A leucine sat in a loop of the target, on a stretch of surface otherwise rich in charged and polar side chains. That target was a 4Fe-4S cluster-binding domain-containing protein from Campylobacter sp., possibly one domain of it, and the binder was a nanobody.

Target: MPQCENFYFKDTNFGELKNIIKSHNAPNAIIVLSGGEPLLHQKNADFKDFLRFLIEQNRQVHFESNGTIEPDFKALPELKNCYFALSVKLENSGESKEKRINARALKSIFANSKGAFYKFVLSGADDEIREIKEILAIQNAAVWLMPLGASKNELEITAAKVAGLAIKHGFNYSDRIHIRLWDNKEGV

Starting nanobody: DVQLQESGGGSVQAGGSLTLSCTASGLTSNNTIMGWYRQAPGKERELIATIPGPRYTLYKDSVQGRFIITRDNTGDNTKSTVTLQMNRLKPEDTAVYYCNTRKFDSTEETWGQGTRVTVSS

Predicted complex (target, then binder):
């Protein structure tokens, strides 16, 4: 991961985002596309124009995606120049497997993107590692574990357990520092 | 709107048992996390048990092995009932117990009104 500042963009007016980027003098900052599911916008003309602008500016672009939507690398070849952080949901999310696991999308992203890795949200139960290993059998890649929690109270239970699993199984760990600093306040 | 109805509190002698119940209604999916918190007099509210997924349960160390959280959903997932079976109760378990719910990927929470539990020595 680069050490540069990151810009995070949600679903919004893409023309305004271009102006924001032009007005900021931070050429080494990574552009992170997140919010809902950013690949839902891949057929939108303004989104395509925005992505092409970023690539033409030689910006490093990262998608935060749940891995369920196959990128259209033919229609939008600029996606081949992007990195993907795949927040694939597990059973602990309450979503059915068919809604959260798309093997074709995962294989396509790893085959065609500039780079990709997994981020998994865990409760800390050992059985969750079995689920991760099943996903890695579809497409192997680097794994980052994050503790489940939207508040300090939840993280008190989950963070140590999940960090322990990361050590035990040789995975990376990503804490929720924002929640530790400001609890569950939105928009901080 | 999600609504929570709690029941089952009361007074009990040390070593006894109580069962708390919380029914959440107005749910839109099965991706809701439910849990029990408690707040003792003069203390901060603490999470003691949670069901973050359909078959995962987590407990705070102070109640592990004594408390059992279970969950039963309606078939259409618009209602969920969470039960906290509290065994081998100690005076230090005296608190107001709150049911809590939120969606898996949200910080927005709904709280119950609280149910008092008193454990006499």
């Amino acid at each position: 991961m680069p050490q540069c500042e990151n810009f995070y963009f949600k679903d919004t007016n893409f023309g305004e985002l271009k102006n924001i980027i032009k007005s900021h003098n931070a050429p080494n900052a990574i552009i992170v596309l997140s919010g809902g599911e950013p690949l839902l916008h891949q057929k939108n003309a303004d989104f395509k124009d925005f992505l092409r602008f970023l690539i033409e500016q030689n910006r490093q672009v990262h998608f935060e995606s749940n891995g369920t939507i196959e990128p259209d690398f033919k229609a939008l070849p600029e996606l081949k120049n992007c990195y993907f952080a795949l927040s694939v949901k597990l059973e602990n999310s309450g979503e059915s497997k068919e809604k959260r696991i798309n093997a074709r999308a995962l294989k396509s992203i790893f085959a065609n993107s500039k780079g990709a890795f997994y981020k998994f949200v865990l409760s800390g139960a050992d059985d969750e590692i079995r689920e991760i290993k099943e996903i890695l059998a579809i497409q192997n890649a680097a794994v980052w574990l994050m503790p489940l929690g939207a508040s300090k109270n939840e993280l008190e239970i989950t963070a140590a357990k999940v960090a322990g699993l990361a050590i035990k199984h040789g995975f990376n760990y990503s804490d929720r520092i924002h929640i530790r600093l400001w609890d569950n306040k939105e928009g901080v | 709107d999600v609504q929570l109805q709690e029941s089952g509190g009361g007074s009990v002698q040390a070593g006894g048992s109580l069962t708390l119940s919380c029914t959440a209604s107005g749910l839109t999916s099965n991706n809701t996390i439910m849990g029990w918190y408690r707040q003792a007099p003069g203390k901060e509210r603490e999470l003691i048990a949670t069901i973050p997924g359909p078959r995962y349960t987590l407990y705070k160390d102070s109640v592990q092995g004594r408390f059992i959280i279970t969950r039963d959903n309606t078939g259409d997932n618009t209602k969920s009932t969470v039960t906290l079976q509290m065994n081998r109760l100690k005076p230090e378990d005296t608190a107001v117990y709150y049911c809590n719910t939120r969606k898996f990927d949200s910080t927005e929470e709904t709280w119950g009104q609280g149910t008092r539990v008193t454990v006499s020595s």

No experiments stand behind this account; the structures and binding outcomes are all predictions. Numbering runs sequentially along each chain, not by an antibody scheme, and every mutation was in the binder.

R55→K/Y56→F/D105→K changed two CDR2 residues and one in CDR3. The starting design had no reliable placement on the target, so they had no known partners. The mutant's predicted hold was looser than that of the start. It could not be placed either, leaving no contacts to explain the decline.

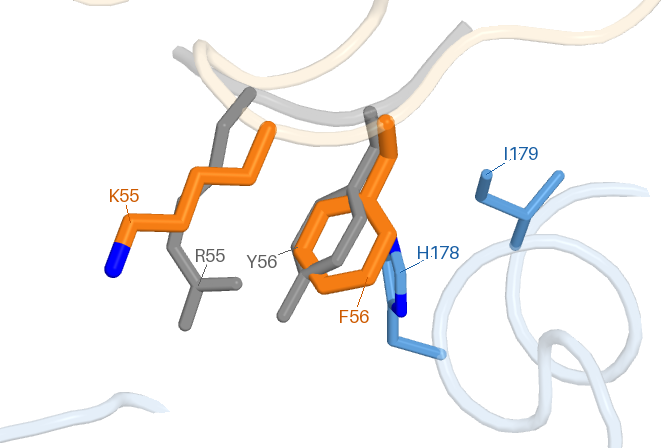
Y56→F and R55→K near target H178 and I179, with the old binder laid onto the new pose, old side chains gray, new ones orange and target residues blue. Dashes in these pictures mark polar contacts in a single prediction; some don't hold up in repeat predictions, and the text doesn't count them.

Y59→S/S106→L shrank an aromatic in CDR2 and added a hydrophobe to CDR3, again with no contacts to go on. The pair shifted predicted binding unfavorably. The mutant had no settled pose, and the start remained the running best.

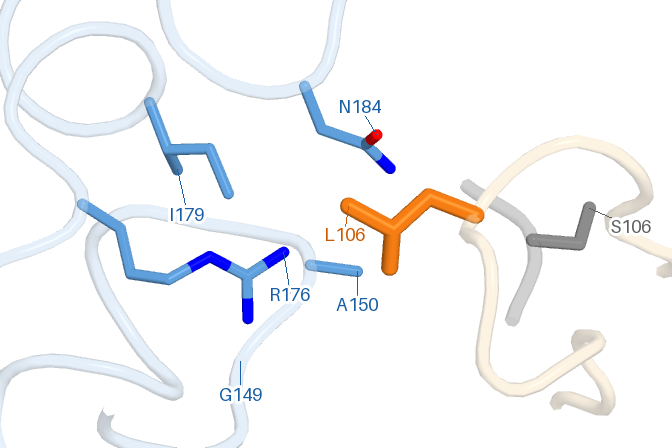
S106→L with target G149, A150, R176, I179 and N184.

P52→V/D105→W replaced a CDR2 proline and a CDR3 aspartate, neither with an established partner. The result was a far better predicted binder, which became the running best. It had a defined pose, with V52 packed against target N92, S123 and L148, while W105 only grazed K89 and S93. Valine probably supplied a compact surface to set against the leucine, and losing proline may have freed the loop, though the two mutations were not separated.

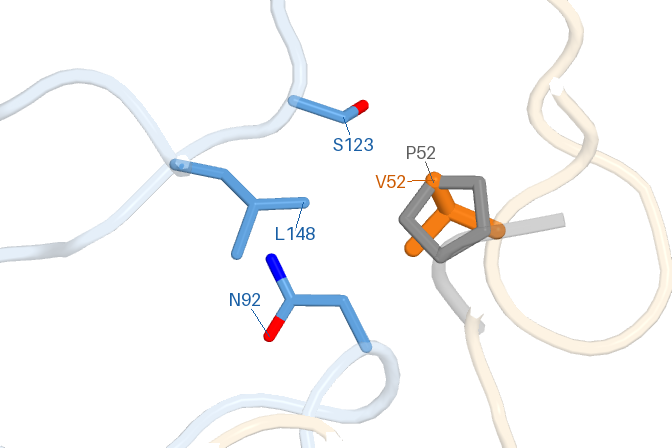
P52→V with target N92, S123 and L148.

R55→K/E109→Q came next. In CDR2, R55 formed salt bridges with target E91 and D127 but lay near R130, while E109 in CDR3 sat close to the like-charged target E154. The modelled hold stayed about as it was, and the mutant was not kept. K55 bridged only to D127, and Q109 brushed E154 and N184. Relief from repulsion may have offset the lost bridge.

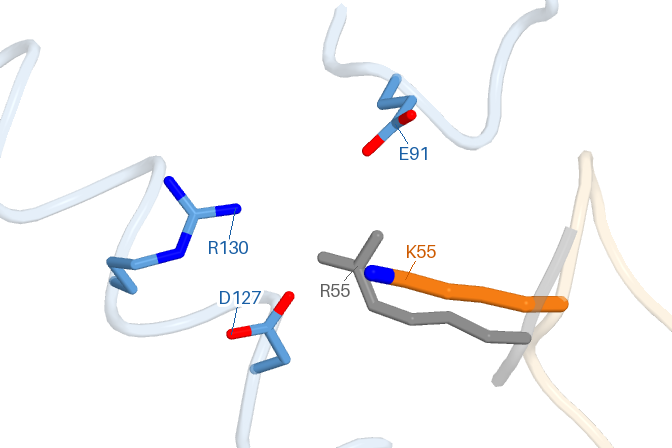
R55→K with target E91, D127 and R130.

S29→D/Y59→F altered two peripheral residues: S29 in CDR1 skimmed target G94, and Y59 skimmed I157 and K161. Computed binding shifted unfavorably. D29 found no steady partner, and F59 just reached I157. Binder T32 also lost its hydrogen bond to the N92 backbone, and binder Y56 its packing on D127, so the cost may have come from a small displacement of the loops.

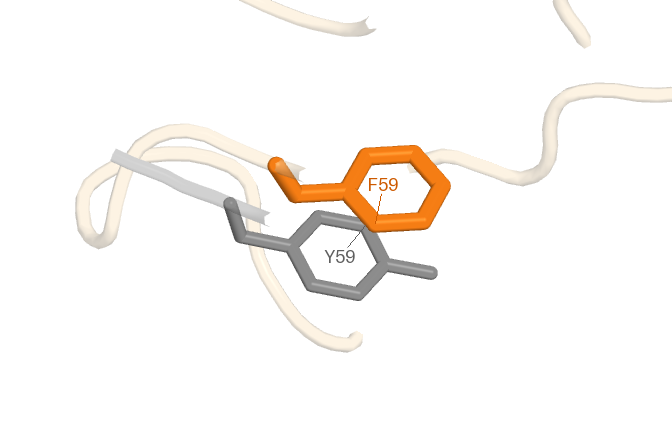
Y59→F, with no target residue close enough to be drawn.

Y59→L/F104→N changed that lightly engaged tyrosine along with a CDR3 phenylalanine lying against target N92, S93, V121 and L148. This gave a far worse predicted binder, with no dependable pose. A small polar amide would be a poor cover for valine and leucine, which made N104 the likelier culprit.

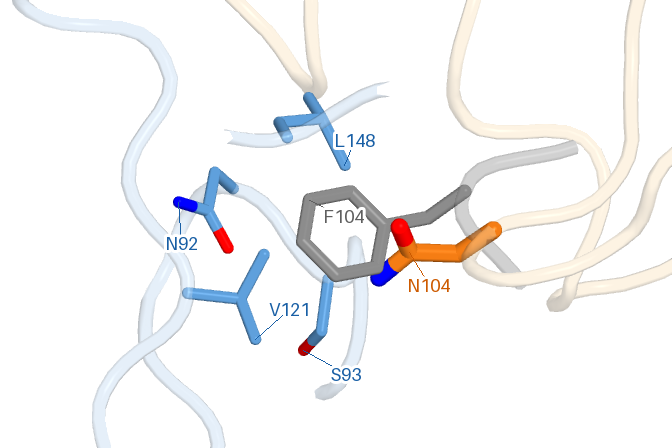
F104→N with target N92, S93, V121 and L148.

P54→K/F104→Y added a hydroxyl to the same ring and replaced the CDR2 proline that rested on target E91. The predicted hold was looser. Y104 kept the phenylalanine's contacts, whereas K54 made no steady contact despite the nearby acid. Losing the proline's packing and rigidity was a plausible cause, although the hydroxyl could also have cost something.

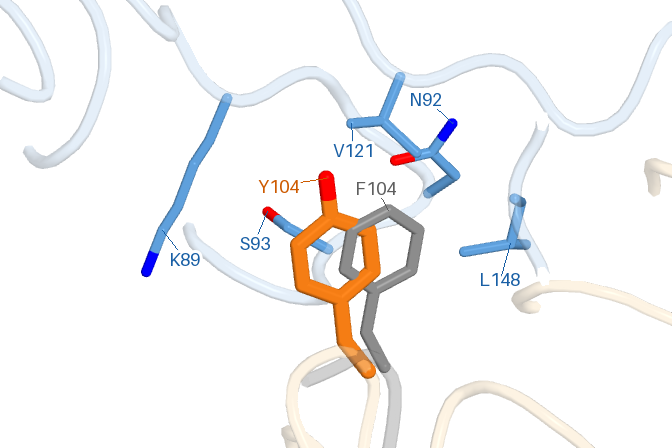
F104→Y with target K89, N92, S93, V121 and L148.

V52→T/F104→I/S106→T changed two residues that packed on target N92 and L148, plus a serine at the edge of A150. Modelled binding shifted sharply for the worse, and no convincing pose remained. Threonine made position 52 more polar and isoleucine lacked the ring's broad face, so the packing around L148 may have suffered from both sides.

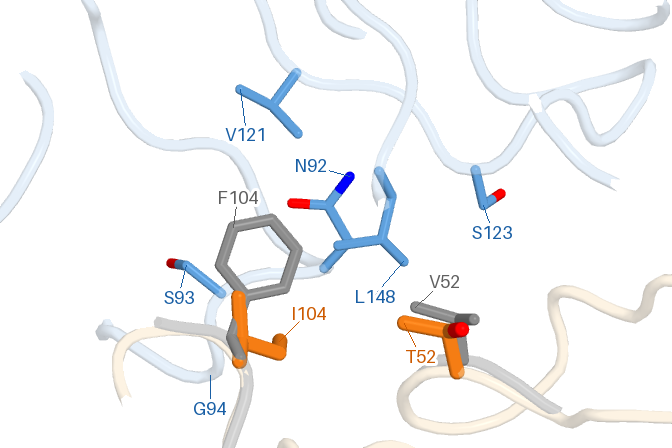
V52→T and F104→I, laid onto the earlier design's pose, with target N92, S93, G94, V121, S123 and L148.

Y56→S/R102→K removed a ring that lay across target A125, D127 and E128, and a CDR3 arginine that packed on A150 and E154 and formed a salt bridge with the latter. The prediction was a far worse binder, which could not be placed with confidence. Serine could hardly span the tyrosine's footprint, and lysine kept the charge but not arginine's reach or flat end. Either could have mattered.

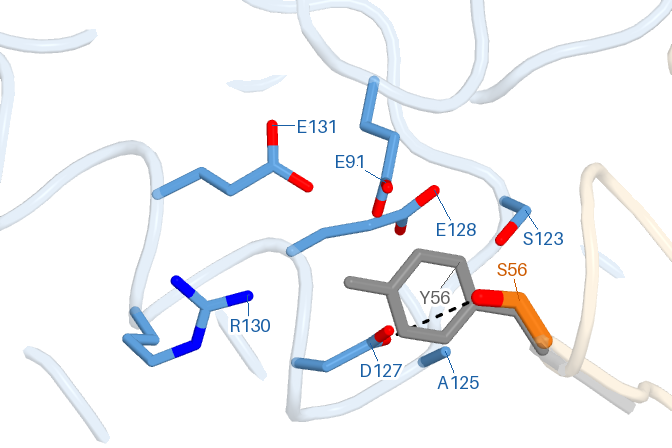
Y56→S with target E91, S123, A125, D127, E128, R130 and E131.

Y56→K/F104→I replaced both aromatics, one from the acidic patch around target D127 and the other from V121 and L148. The computed hold was far looser, and the pose became uncertain. A positive charge facing the acids evidently did not make up for the loss of both rings.

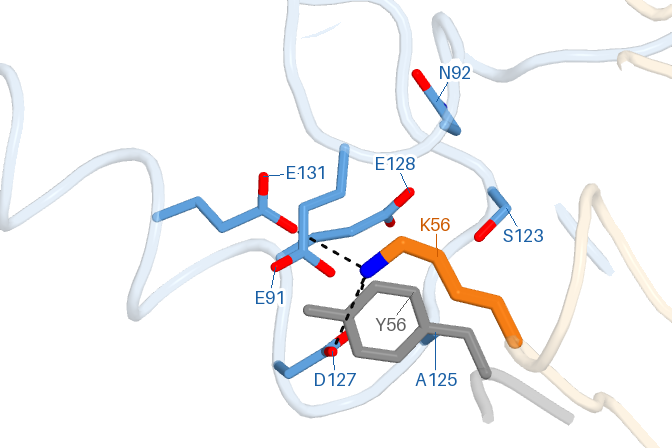
Y56→K with target E91, N92, S123, A125, D127, E128 and E131.

T32→L/Y56→I took away the CDR1 hydroxyl at a position hydrogen-bonded to the target's N92 backbone, and the ring over A125, D127 and E128. Predicted binding moved strongly in the unfavorable direction, with no reliable placement. Isoleucine probably suited that acidic surface poorly, offering neither a flat face nor a polar tip, but the bulkier L32 may have shared the blame.

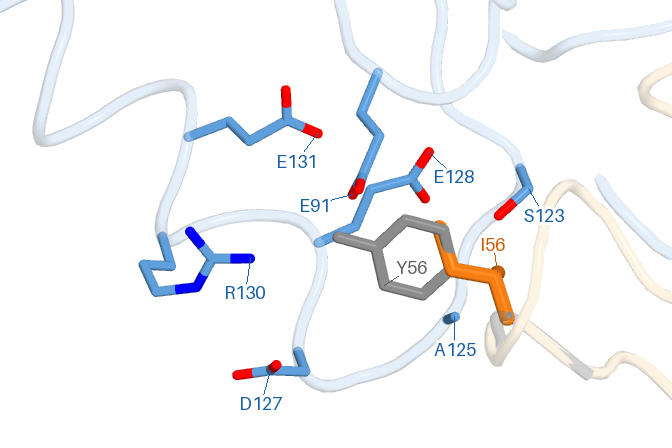
Y56→I, laid onto the earlier design's pose, with target E91, S123, A125, D127, E128, R130 and E131.

R102→I/T107→Y changed two CDR3 residues that packed on target A150, one of them also paired with E154. The mutant was a far worse computed binder and had no trustworthy pose. Isoleucine could not form the salt bridge, and a tyrosine may have been too large beside A150.

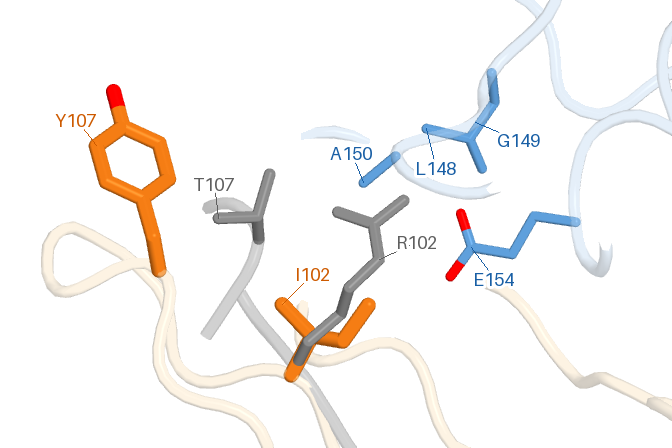
T107→Y and R102→I, laid onto the earlier design's pose, with target L148, G149, A150 and E154.

W105→D/T107→S/E109→Q replaced the tryptophan grazing target K89 and S93, the threonine on A150 and the glutamate near E154. The predicted hold was tighter, and all three mutations entered the running best. D105, the original residue, now formed a salt bridge with K89. S107 lightly touched A150 and N184, and Q109 did the same with E154 and N184. Better charge matching was the likely reason, though no single mutation could be credited. The tryptophan's dispensability also suggested that V52 had driven the earlier gain.

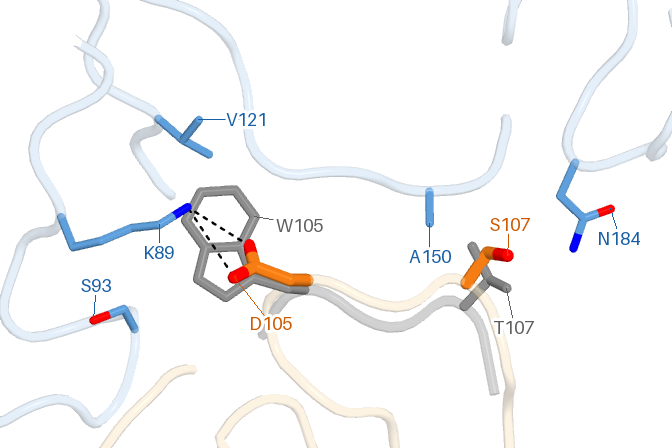
T107→S and W105→D with target K89, S93, V121, A150 and N184.

T32→P/L58→A changed the threonine that hydrogen-bonded to the target's N92 backbone and packed on S93, and a CDR2 leucine against S123, I157 and K161. Modelled binding shifted favorably, and this became the running best. P32 had no steady contact, A58 kept only I157, and binder R102 lost its packing on E154. In exchange, binder G53 gained a backbone-to-backbone hydrogen bond with N92, Y56 packed on E91, and framework K60 packed on I157. The smaller residue at 58 may have let CDR2 settle closer, or the proline may have reshaped CDR1 beside it.

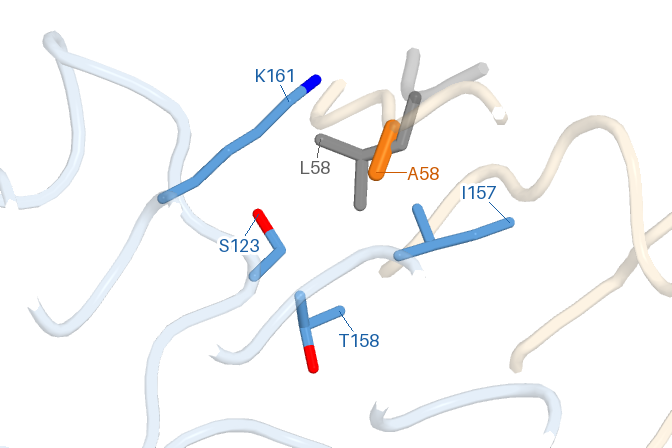
L58→A with target S123, I157, T158 and K161.

V52→W/Y56→R replaced the valine on target N92, S123 and L148, and a tyrosine that now hydrogen-bonded to E91 and packed on E91, N92, A125, D127 and E128. This made a far worse predicted binder. W52 kept S123 and L148 and reached T158 but lost N92, and binder K60 came off I157. R56 formed salt bridges with E91, D127 and E131 and packed on N92, though it lay near R130. The indole may have wedged the loop outward, and the new charge pairs apparently could not compensate.

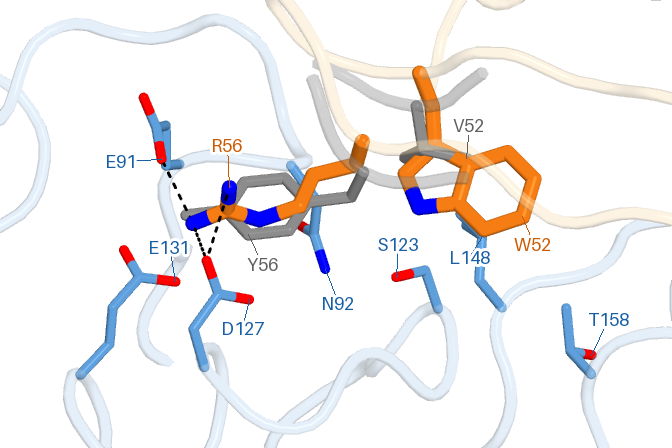
Y56→R and V52→W with target E91, N92, S123, D127, E131, L148 and T158.

N31→R/P54→I changed a CDR1 asparagine that skimmed target G94, and the proline on E91. The computed hold was looser. R31 only brushed S93 and G94, and I54 had no steady partner. Binder R102 regained its packing on E154, but Y56 lost D127. As with lysine at 54, the proline's contact was gone, suggesting that it helped to shape the turn carrying Y56.

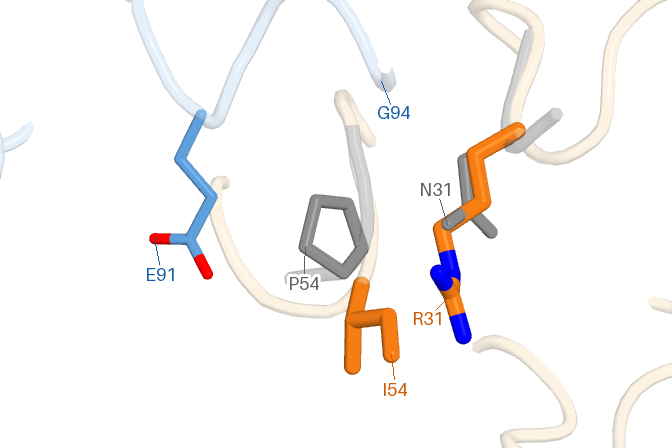
N31→R and P54→I with target E91 and G94.

A58→Y/Y59→I/R102→N altered the alanine on target I157, the tyrosine grazing I157 and K161, and the arginine that rested on A150 and paired with E154. Predicted binding shifted very unfavorably, and the pose was no longer dependable. Asparagine gave up the salt bridge and tyrosine may have crowded I157, but their effects could not be told apart.

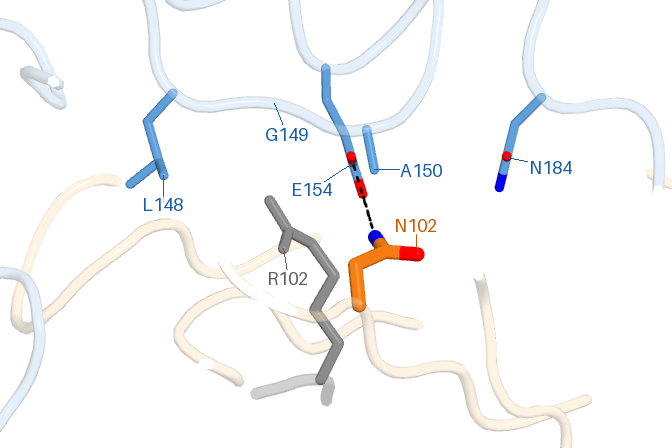
R102→N with target L148, G149, A150, E154 and N184.

The best design overall carried T32→P/P52→V/L58→A/T107→S/E109→Q. It was predicted to bind far better than the start, with moderate confidence in the modelled interface.

Best nanobody: DVQLQESGGGSVQAGGSLTLSCTASGLTSNNPIMGWYRQAPGKERELIATIVGPRYTAYKDSVQGRFIITRDNTGDNTKSTVTLQMNRLKPEDTAVYYCNTRKFDSSEQTWGQGTRVTVSS

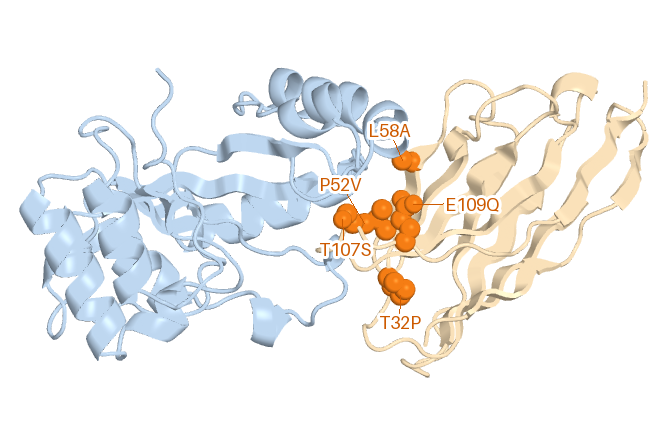
The whole final complex, with the target pale blue, the binder pale orange and side chains that differ from the start as orange spheres.

The predictions favored a binder that covered target L148 with a compact hydrophobe at 52 and a phenylalanine at 104, helped by I33, with the ring also reaching V121. They favored an intact P54, G53 and Y56 in CDR2, with the glycine backbone bonded to target N92 and the tyrosine lying over the acidic patch and hydrogen-bonded to E91. Around these sat matched charges: binder R55 with E91 and D127, R102 with E154, K60 with E156 and, when it was restored, D105 with K89. The framework contributed too, with Y37 and L47 against target N153, and the best design had a small residue at 58 beside I157 and a neutral one at 109 near E154.

The changes to avoid, on these predictions, were non-aromatic residues at 56 or 104, a polar or bulky residue at 52, and the loss of P54 or R102. Each was tested only alongside other mutations, so these are trends, but even new salt bridges did not rescue a mutant in which the close packing of CDR2 had been changed.